Nanobody mutations against a bacterial ribosomal subunit interface protein

A glutamate on a strand of the target, a bacterial ribosomal subunit interface protein, offers a binder both a charged side chain and a backbone open to hydrogen bonding. Beside it, nonpolar strand residues meet a helix bearing valine, isoleucine, tyrosine and lysines. All structures and binding outcomes here are predictions from a modeled interface, not measurements.

Target sequence: MDIRIQSLKFNADQKLIDFIEKKLSKLSRYYDEIQRVEVVLSLLPDHENKNVRIRVDMPGNDLVVERHSIKFEDALVDCADVLKDILVKYKEKRKEI

Starting nanobody: QVQLQESGGGLVQAGGSLRLSCTTSGRTSSLKTMSWFRQAPGEEREFVGAINWYLGSTYYADSVKGRFTISRDNAKNTFYLQMNSLKTEDTAVYYCAAAKYAYFGLDVGYDYWGQGTQVTVSS

Co-folded model of the target and the binder:
Amino acid sequence: MDIRIQSLKFNADQKLIDFIEKKLSKLSRYYDEIQRVEVVLSLLPDHENKNVRIRVDMPGNDLVVERHSIKFEDALVDCADVLKDILVKYKEKRKEI
Amino acid sequence: QVQLQESGGGLVQAGGSLRLSCTTSGRTSSLKTMSWFRQAPGEEREFVGAINWYLGSTYYADSVKGRFTISRDNAKNTFYLQMNSLKTEDTAVYYCAAAKYAYFGLDVGYDYWGQGTQVTVSS
Repeated sequence: MDIRIQSLKFNADQKLIDFIEKKLSKLSRYYDEIQRVEVVLSLLPDHENKNVRIRVDMPGNDLVVERHSIKFEDALVDCADVLKDILVKYKEKRKEI
Repeated sequence: QVQLQESGGGLVQAGGSLRLSCTTSGRTSSLKTMSWFRQAPGEEREFVGAINWYLGSTYYADSVKGRFTISRDNAKNTFYLQMNSLKTEDTAVYYCAAAKYAYFGLDVGYDYWGQGTQVTVSS
């Protein structure tokens, strides 16, 4: 599973990059056909301005989640929780075929 | 609760344009995502595109990217799918769907669905 992390108009520190990779490496436990995970970190013009957008590439389908928070880590955790829930449901739906 | 109603489907010649509407009603404050899906006879339901309710960012399937545009009119509680350069492959029943979580691309985890509107593209 290939994880790619991009930060728009700023440099993410290595601790944040390591945190993201650790959290998202677990996604293959929920769905084993994930090809690539792309993470875009950005800053919004408001309070709670740390934005995380994640695209999960799968055969024939993509899944995108986006959250913002005061901290990138909190937004990332929220994204990961949504991805877990959705990937589990998607795996179960495919078993019924 | 939330109700979704599609309209604007019909018959159009290839290369033509059509605009679909999705009117929302009820308690929409908890919704994060509005998506368009389509299903042709004998096929699985396919993601078309989505819009983030708050940020307004959009996502499109590769098959429609550059031809379809999603927009909204908050005053009318309506989302639109503008379909340009239509192809016979675009023939399907089109659905709008809404979710409490901000995610796109899959047809699982959507809380509310419309009834669908038929789009037929003739050669």

Numbering is sequential along each chain and follows no antibody scheme. In the starting design, the binder's CDR3 loop pairs with the backbone of target Val64 and Glu66 and lies against the helix, while CDR2 also touches the strand. Each trial mutates the baseline, the best design so far, and is compared with it.

Trial 1. Binder Thr58, a CDR2 residue that only grazes target Arg53, is mutated to Ser. The change is predicted to be tolerated, with no gain, and the baseline stays. Serine makes the same marginal contact, so the lost methyl group probably contributes little.

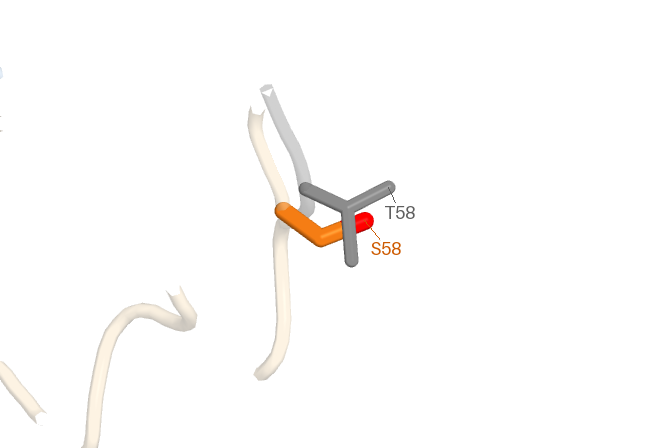
Thr58 to Ser, with the old side chain gray and the new one orange; target residues, blue in close-ups, are too distant to appear here. Throughout, dashed lines are the polar contacts of just the one model drawn; the text follows the consensus of the predictions, so the two can differ.

Trial 2. In CDR3, binder Asp107, which forms a salt bridge with Lys93 on the target helix, becomes His. Predicted binding is weaker, and Asp107 stays. The variant has no reliable modeled pose, but a mostly neutral histidine is unlikely to replace a carboxylate as the lysine's partner.

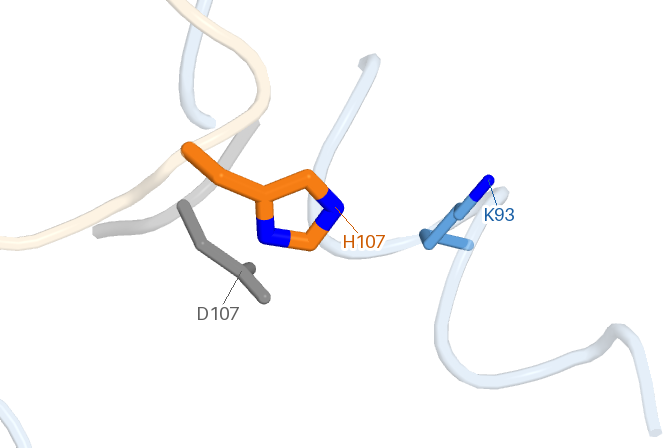
Asp107 to His, shown with target Lys93.

Trial 3. Two CDR3 mutations come together, Ala102 to Met and Phe104 to Tyr. Ala102 pairs backbone to backbone with target Glu66, while Phe104 does so with target Val64 and also rests against it. The pair is expected to enhance affinity, and both enter the baseline. The backbone bonds persist, Met102 adds packing against target Glu66, and Tyr104 hydrogen bonds to target Arg53, although binder Leu55 and Ser57 lose their contacts with the glutamate. Either new interaction could explain the gain, and this trial alone cannot separate them.

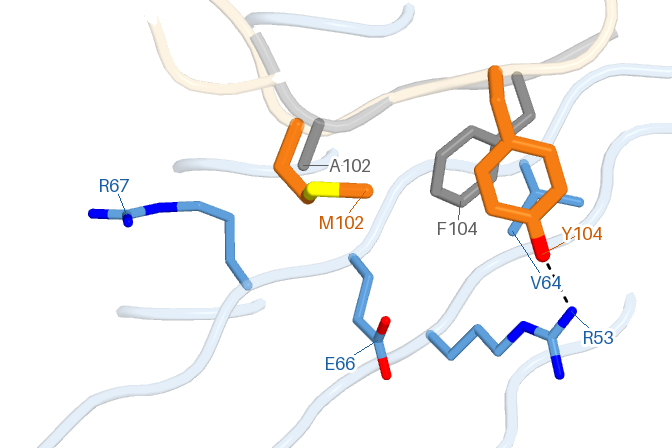
Ala102 to Met and Phe104 to Tyr, with target Arg53, Val64, Glu66 and Arg67.

Trial 4. Binder Met102, which lies against target Glu66 and pairs with its backbone, is changed to Asn. The variant scores below the baseline and is dropped. Asn102 hydrogen bonds to the glutamate's backbone and touches target Arg67, but the backbone-to-backbone pairing and the packing on Glu66 are gone. A short polar side chain may compete with the strand pairing instead of supporting it.

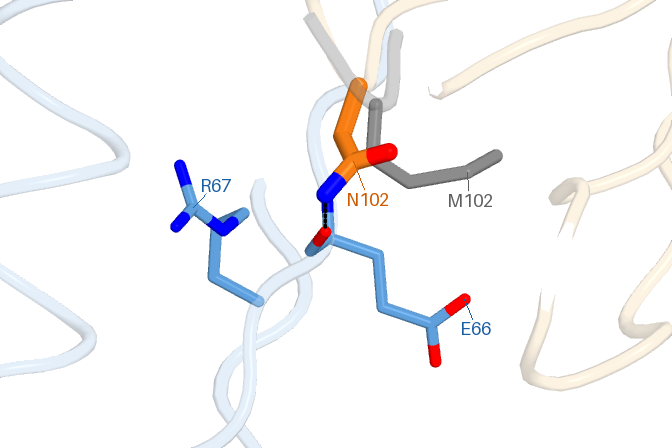
Met102 to Asn, beside target Glu66 and Arg67.

Trial 5. Binder Tyr104, which bonds to target Arg53 and both pairs with and touches target Val64, returns to Phe. Predicted binding is essentially unchanged, and the baseline keeps Tyr. Phe104 preserves the Val64 contacts and loses the bond to Arg53. The hydroxyl therefore seems dispensable, which points to Met102 as the source of the gain in trial 3.

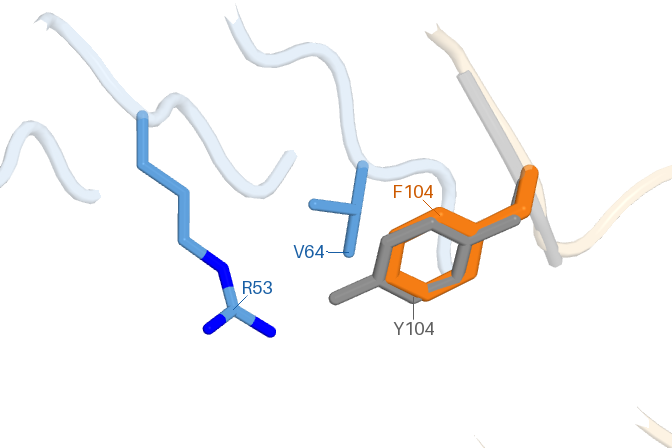
Tyr104 to Phe, with target Arg53 and Val64.

Trial 6. Tyr59 to Phe in CDR2 is combined with Leu106 to Phe in CDR3. In the baseline, Tyr59 leans on target Arg53 and hydrogen bonds to target Glu66, while Leu106 sits among target Asn61, Leu63 and Tyr90. The combination is predicted to be severely damaging and is discarded. No dependable pose is available. Loss of the hydroxyl at 59, crowding by a ring at 106, or both could be responsible.

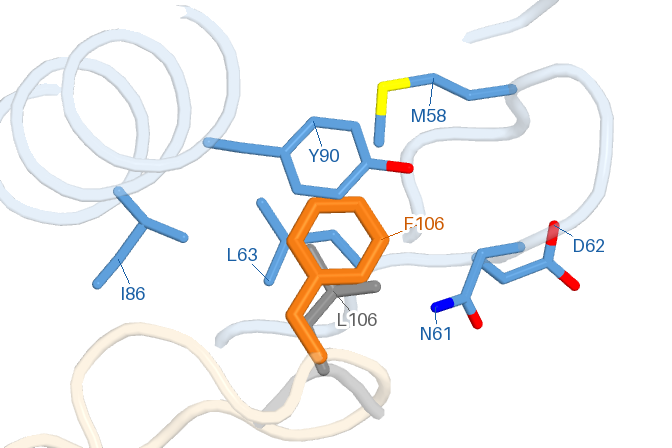
Leu106 to Phe, among target residues including Asn61, Leu63 and Tyr90.

Trial 7. The binder takes Met102 to Ala and Val108 to Glu. Met102 contacts target Glu66, and Val108, further along CDR3, rests against Lys89, Tyr90 and Lys93 of the target helix. Predicted binding is far weaker, so neither is kept. The variant cannot be placed with confidence. Alanine presumably gives up the methionine's packing, and glutamate may fit poorly against a ring and the hydrocarbon stems of lysines, despite their positive tips. The two effects are not separated.

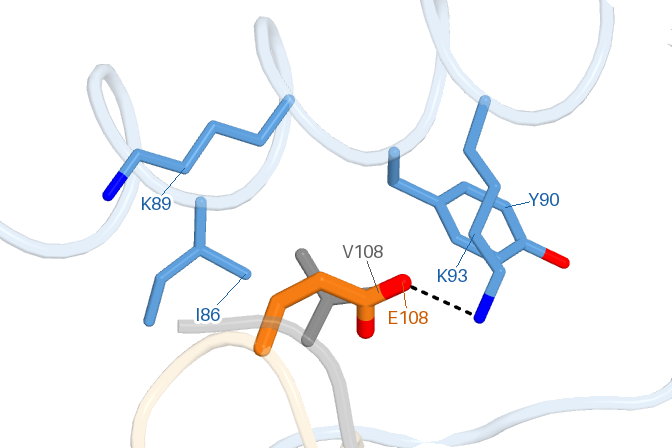
Val108 to Glu, with target Ile86, Lys89, Tyr90 and Lys93.

Trial 8. Binder Tyr101, a CDR3 residue lying against Val82 of the target helix, becomes His. This is expected to reduce affinity, and Tyr stays. His101 still touches the valine, but CDR2 contacts shift: binder Tyr54, Leu55 and Ser57 reach target His68, Leu44 and Glu66, respectively, while binder Tyr59 loses target Arg53 and Glu66. A smaller, more polar ring is probably a poorer partner for valine.

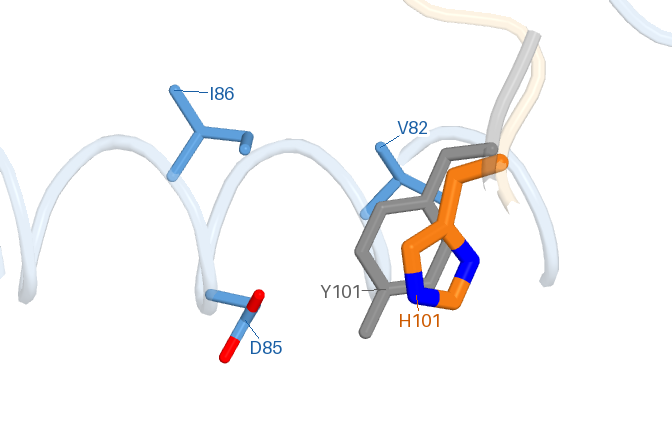
Tyr101 to His, near target Val82, Asp85 and Ile86.

Trial 9. The same Tyr101, in contact with target Val82, is mutated to Asp. The mutation is predicted to weaken binding and is not retained. Asp101 keeps that contact and forms a salt bridge with target Arg67. Binder Tyr59 trades target Arg53 and Glu66 for Val64, and binder Tyr104 moves its hydrogen bond from target Arg53 to Glu66. The salt bridge apparently does not repay the cost of putting a charge against a nonpolar surface.

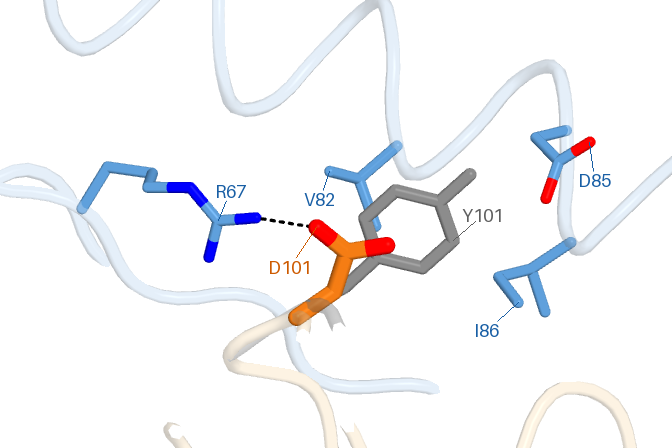
Tyr101 to Asp, with target Arg67, Val82, Asp85 and Ile86.

Trial 10. Tyr101 to Ala replaces the binder ring that meets target Val82 with a methyl group. The design scores below the baseline, which is unchanged. Its contacts are uncertain for lack of a reliable pose, but alanine is plausibly too short to cover the valine.

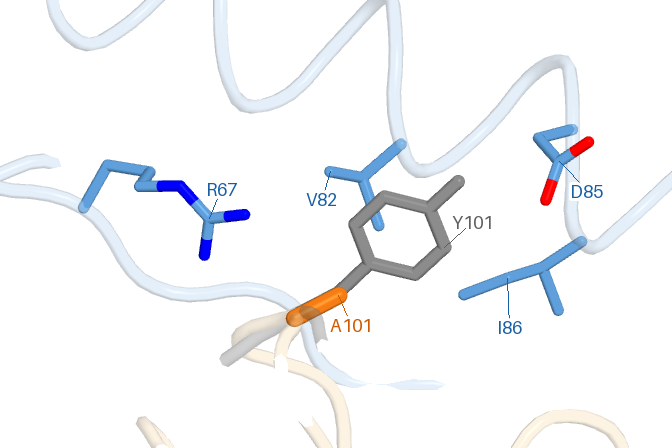
Tyr101 to Ala, with target Arg67, Val82, Asp85 and Ile86.

Trial 11. Binder Gly105, in CDR3 and only brushing target Asp62, becomes Gln. A large loss of affinity is predicted, and Gly remains. No trustworthy pose emerges, and so light a contact does not explain the result. The loop may need backbone angles that favor glycine, or it may have no room here for a side chain.

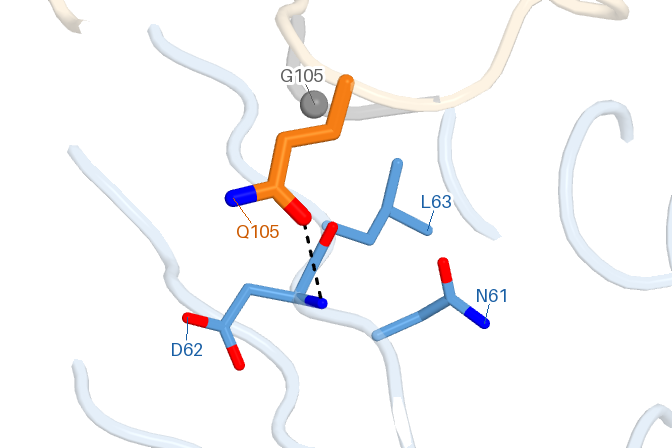
Gly105 to Gln, beside target Asn61, Asp62 and Leu63.

Trial 12. Tyr101 to Asn and Met102 to Lys alter the binder residues that touch target Val82 and Glu66, respectively. Together they score far below the baseline and are set aside. The pose is unresolved, so there is no evidence that lysine pairs with the glutamate. Making both packing residues more polar is a likely cause, though the share of each is unknown.

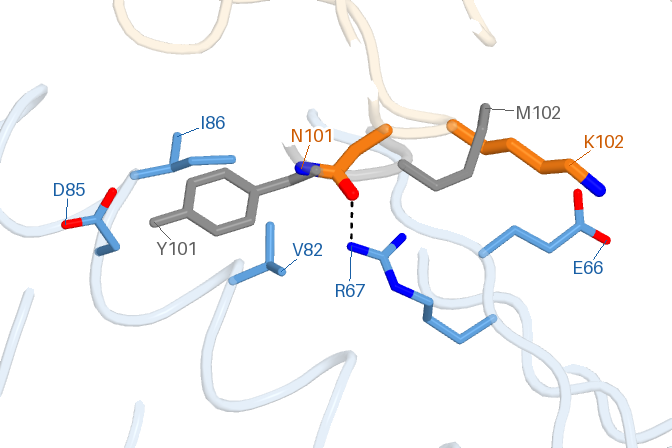
Tyr101 to Asn and Met102 to Lys, with target residues including Glu66, Arg67 and Val82.

Trial 13. Binder Tyr101, the partner of target Val82, is changed to Val. Predicted binding is about level with the baseline, which keeps Tyr. Val101 maintains the packing, while binder Tyr59 loses its hydrogen bond to target Glu66. Set against His, Asp and Ala, this suggests that a nonpolar side chain of sufficient size can serve without being aromatic.

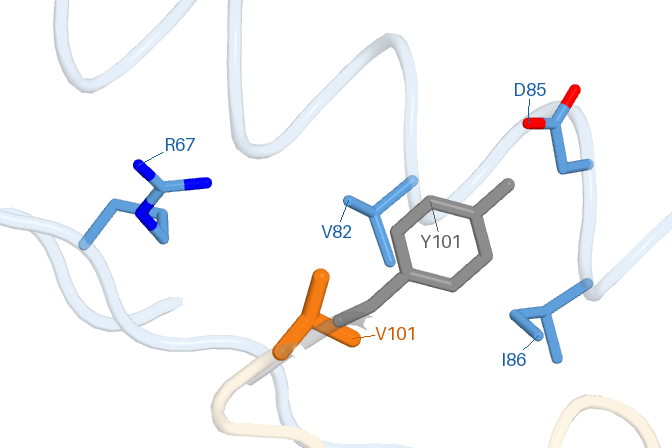
Tyr101 to Val, with target Arg67, Val82, Asp85 and Ile86.

Trial 14. Tyr104 to Trp accompanies Leu106 to Phe in the binder. Tyr104 engages target Arg53 and Val64, and Leu106 touches target Asn61, Leu63 and Tyr90. The pair is predicted to be damaging and is not carried forward. Trp104 holds the Val64 contacts but lacks the Arg53 bond, and Phe106 adds target Met58 and Asp62 to its neighbors. Larger rings may touch more while fitting less well, but neither can be singled out here.

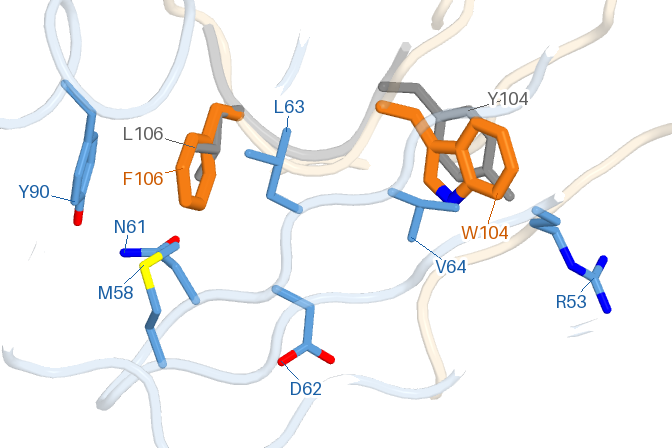
Tyr104 to Trp and Leu106 to Phe, with target residues including Arg53, Met58, Leu63, Val64 and Tyr90.

Trial 15. Tyr101 to Phe removes the hydroxyl from the binder ring resting on target Val82. Predicted binding is stronger, and Phe101 joins the baseline. The ring still meets the valine, so the contacts do not account for the gain. A fully nonpolar ring is probably easier to bury, which agrees with the losses for polar or very small replacements and the neutral result for Val.

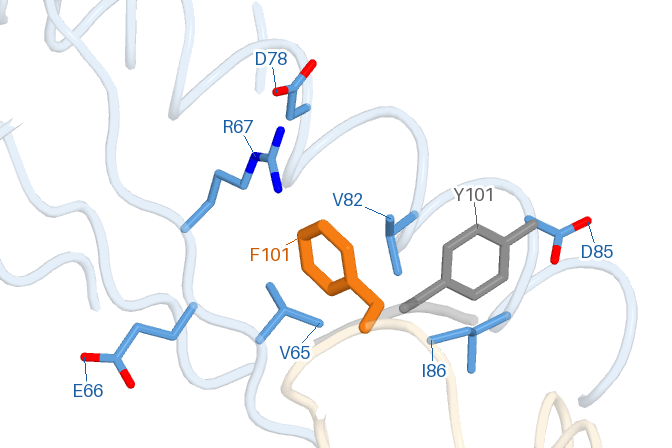
Tyr101 to Phe, with target residues including Val65, Arg67, Asp78 and Val82.

Trial 16. Binder Trp53, a CDR2 residue with no persistent target contact, becomes Ile. The mutation is predicted to be advantageous and is adopted. Ile53 has no lasting contact either, but binder Asn52 now hydrogen bonds to target Glu66, and binder Tyr54 bonds to target Asp46 and lies against target His68. The effect appears indirect, with the smaller residue perhaps letting its neighbors settle onto the target.

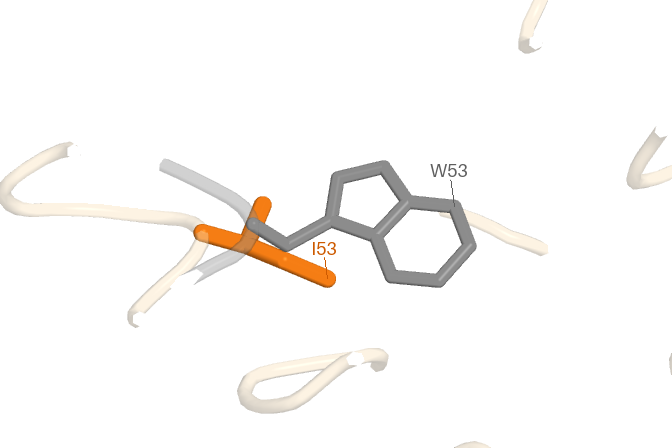
Trp53 to Ile, with no target residue near enough to be drawn.

Trial 17. Binder Tyr103 in CDR3, which touches Val65 on the target strand and Ile86 on the target helix, is mutated to Met. This is predicted to strengthen binding and gives a new baseline. Met103 keeps only the Ile86 contact, while binder Leu55, Phe101 and Val108 gain packing against target Leu44, Val65 and Ile86, respectively. A slim, flexible side chain may allow the surrounding nonpolar residues to fit more closely.

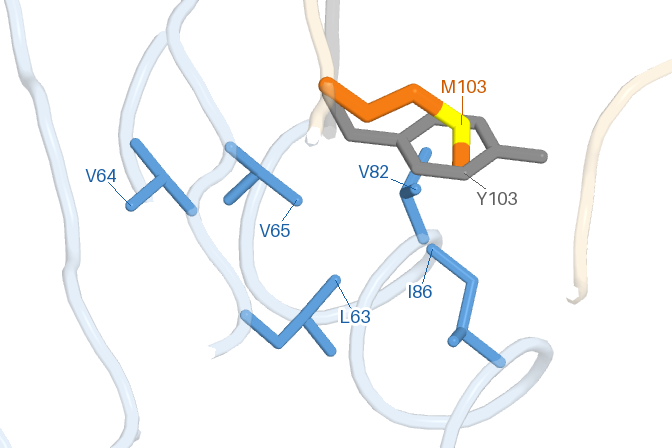
Tyr103 to Met, with target Leu63, Val64, Val65, Val82 and Ile86.

Trial 18. Binder Leu106, now nestled among target Met58, Asn61, Leu63 and Tyr90, is changed to Phe on its own. The mutation is expected to reduce affinity sharply, and Leu stays. Phe106 touches the same residues, so the contacts alone give no explanation. The rigid ring may be too bulky for this recess, and it may also have contributed to the losses in trials 6 and 14.

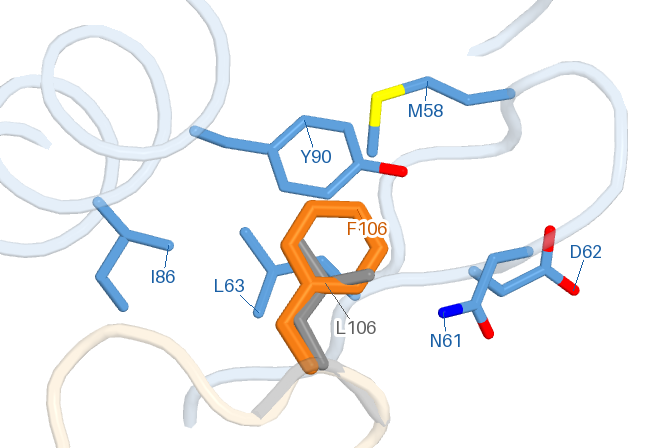
Leu106 to Phe, with target residues including Met58, Asn61, Leu63 and Tyr90.

Trial 19. Binder Leu106, with those same target neighbors, becomes Pro. The change is predicted to be tolerated, with no clear benefit, so the baseline keeps Leu. Pro106 contacts target Asn61, Leu63 and Tyr90 but not Met58, and binder Val108 loses target Ile86. The recess seems to accept a compact aliphatic residue more readily than a large aromatic one.

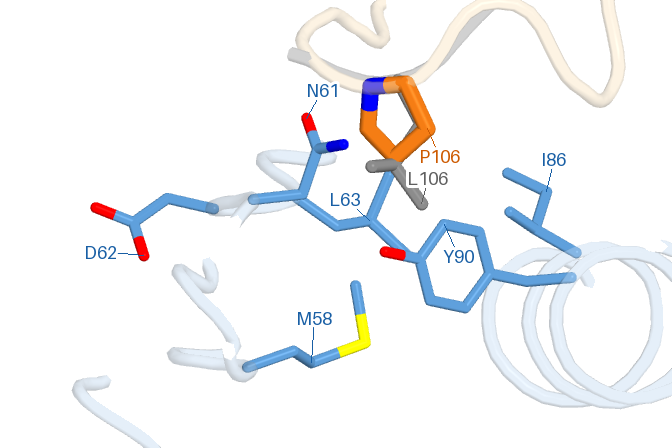
Leu106 to Pro, with target residues including Met58, Asn61, Leu63 and Tyr90.

The best design overall comes from trial 17 and carries Trp53 to Ile, Tyr101 to Phe, Ala102 to Met, Tyr103 to Met and Phe104 to Tyr. Its predicted binding is far stronger than that of the starting nanobody, and its interface is modeled with confidence.

Final nanobody: QVQLQESGGGLVQAGGSLRLSCTTSGRTSSLKTMSWFRQAPGEEREFVGAINIYLGSTYYADSVKGRFTISRDNAKNTFYLQMNSLKTEDTAVYYCAAAKFMMYGLDVGYDYWGQGTQVTVSS

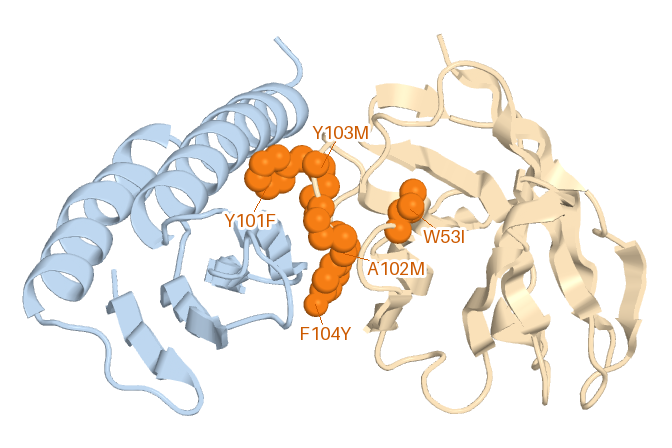
The whole final complex, with the target pale blue, the binder pale orange and side chains that differ from the start as orange spheres.

Against this target, the predictions favor a CDR3 that pairs with the backbone of target Glu66 and Val64 through binder positions 102 and 104, and covers the adjoining surface with nonpolar side chains. Phe does best at 101, where it finally lies against target Val65, Glu66, Arg67, Asp78, Cys79 and Val82. Met is favored at 102 and 103, and either Phe or Tyr serves at 104. Further along the loop, the favored residues are Gly at 105, Leu or Pro at 106 against target Leu63 and Tyr90, Asp at 107 opposite target Lys93, and probably Val at 108 against the helix.

In CDR2, the predictions prefer Ile to Trp at 53, with binder Asn52, Tyr54 and Tyr59 hydrogen bonding to target Glu66, Asp46 and Arg53, respectively. The final model also shows a salt bridge from binder framework Glu44 to target Arg94, and binder Lys32 close to the like charge of target Arg67, but no trial tests either.

The predictions disfavor His, Asp or Ala at binder position 101, Asn at 102, Gln at 105, Phe at 106 and His at 107. On this surface, they generally favor nonpolar side chains of fitting size over extra bulk or an added polar contact in CDR3.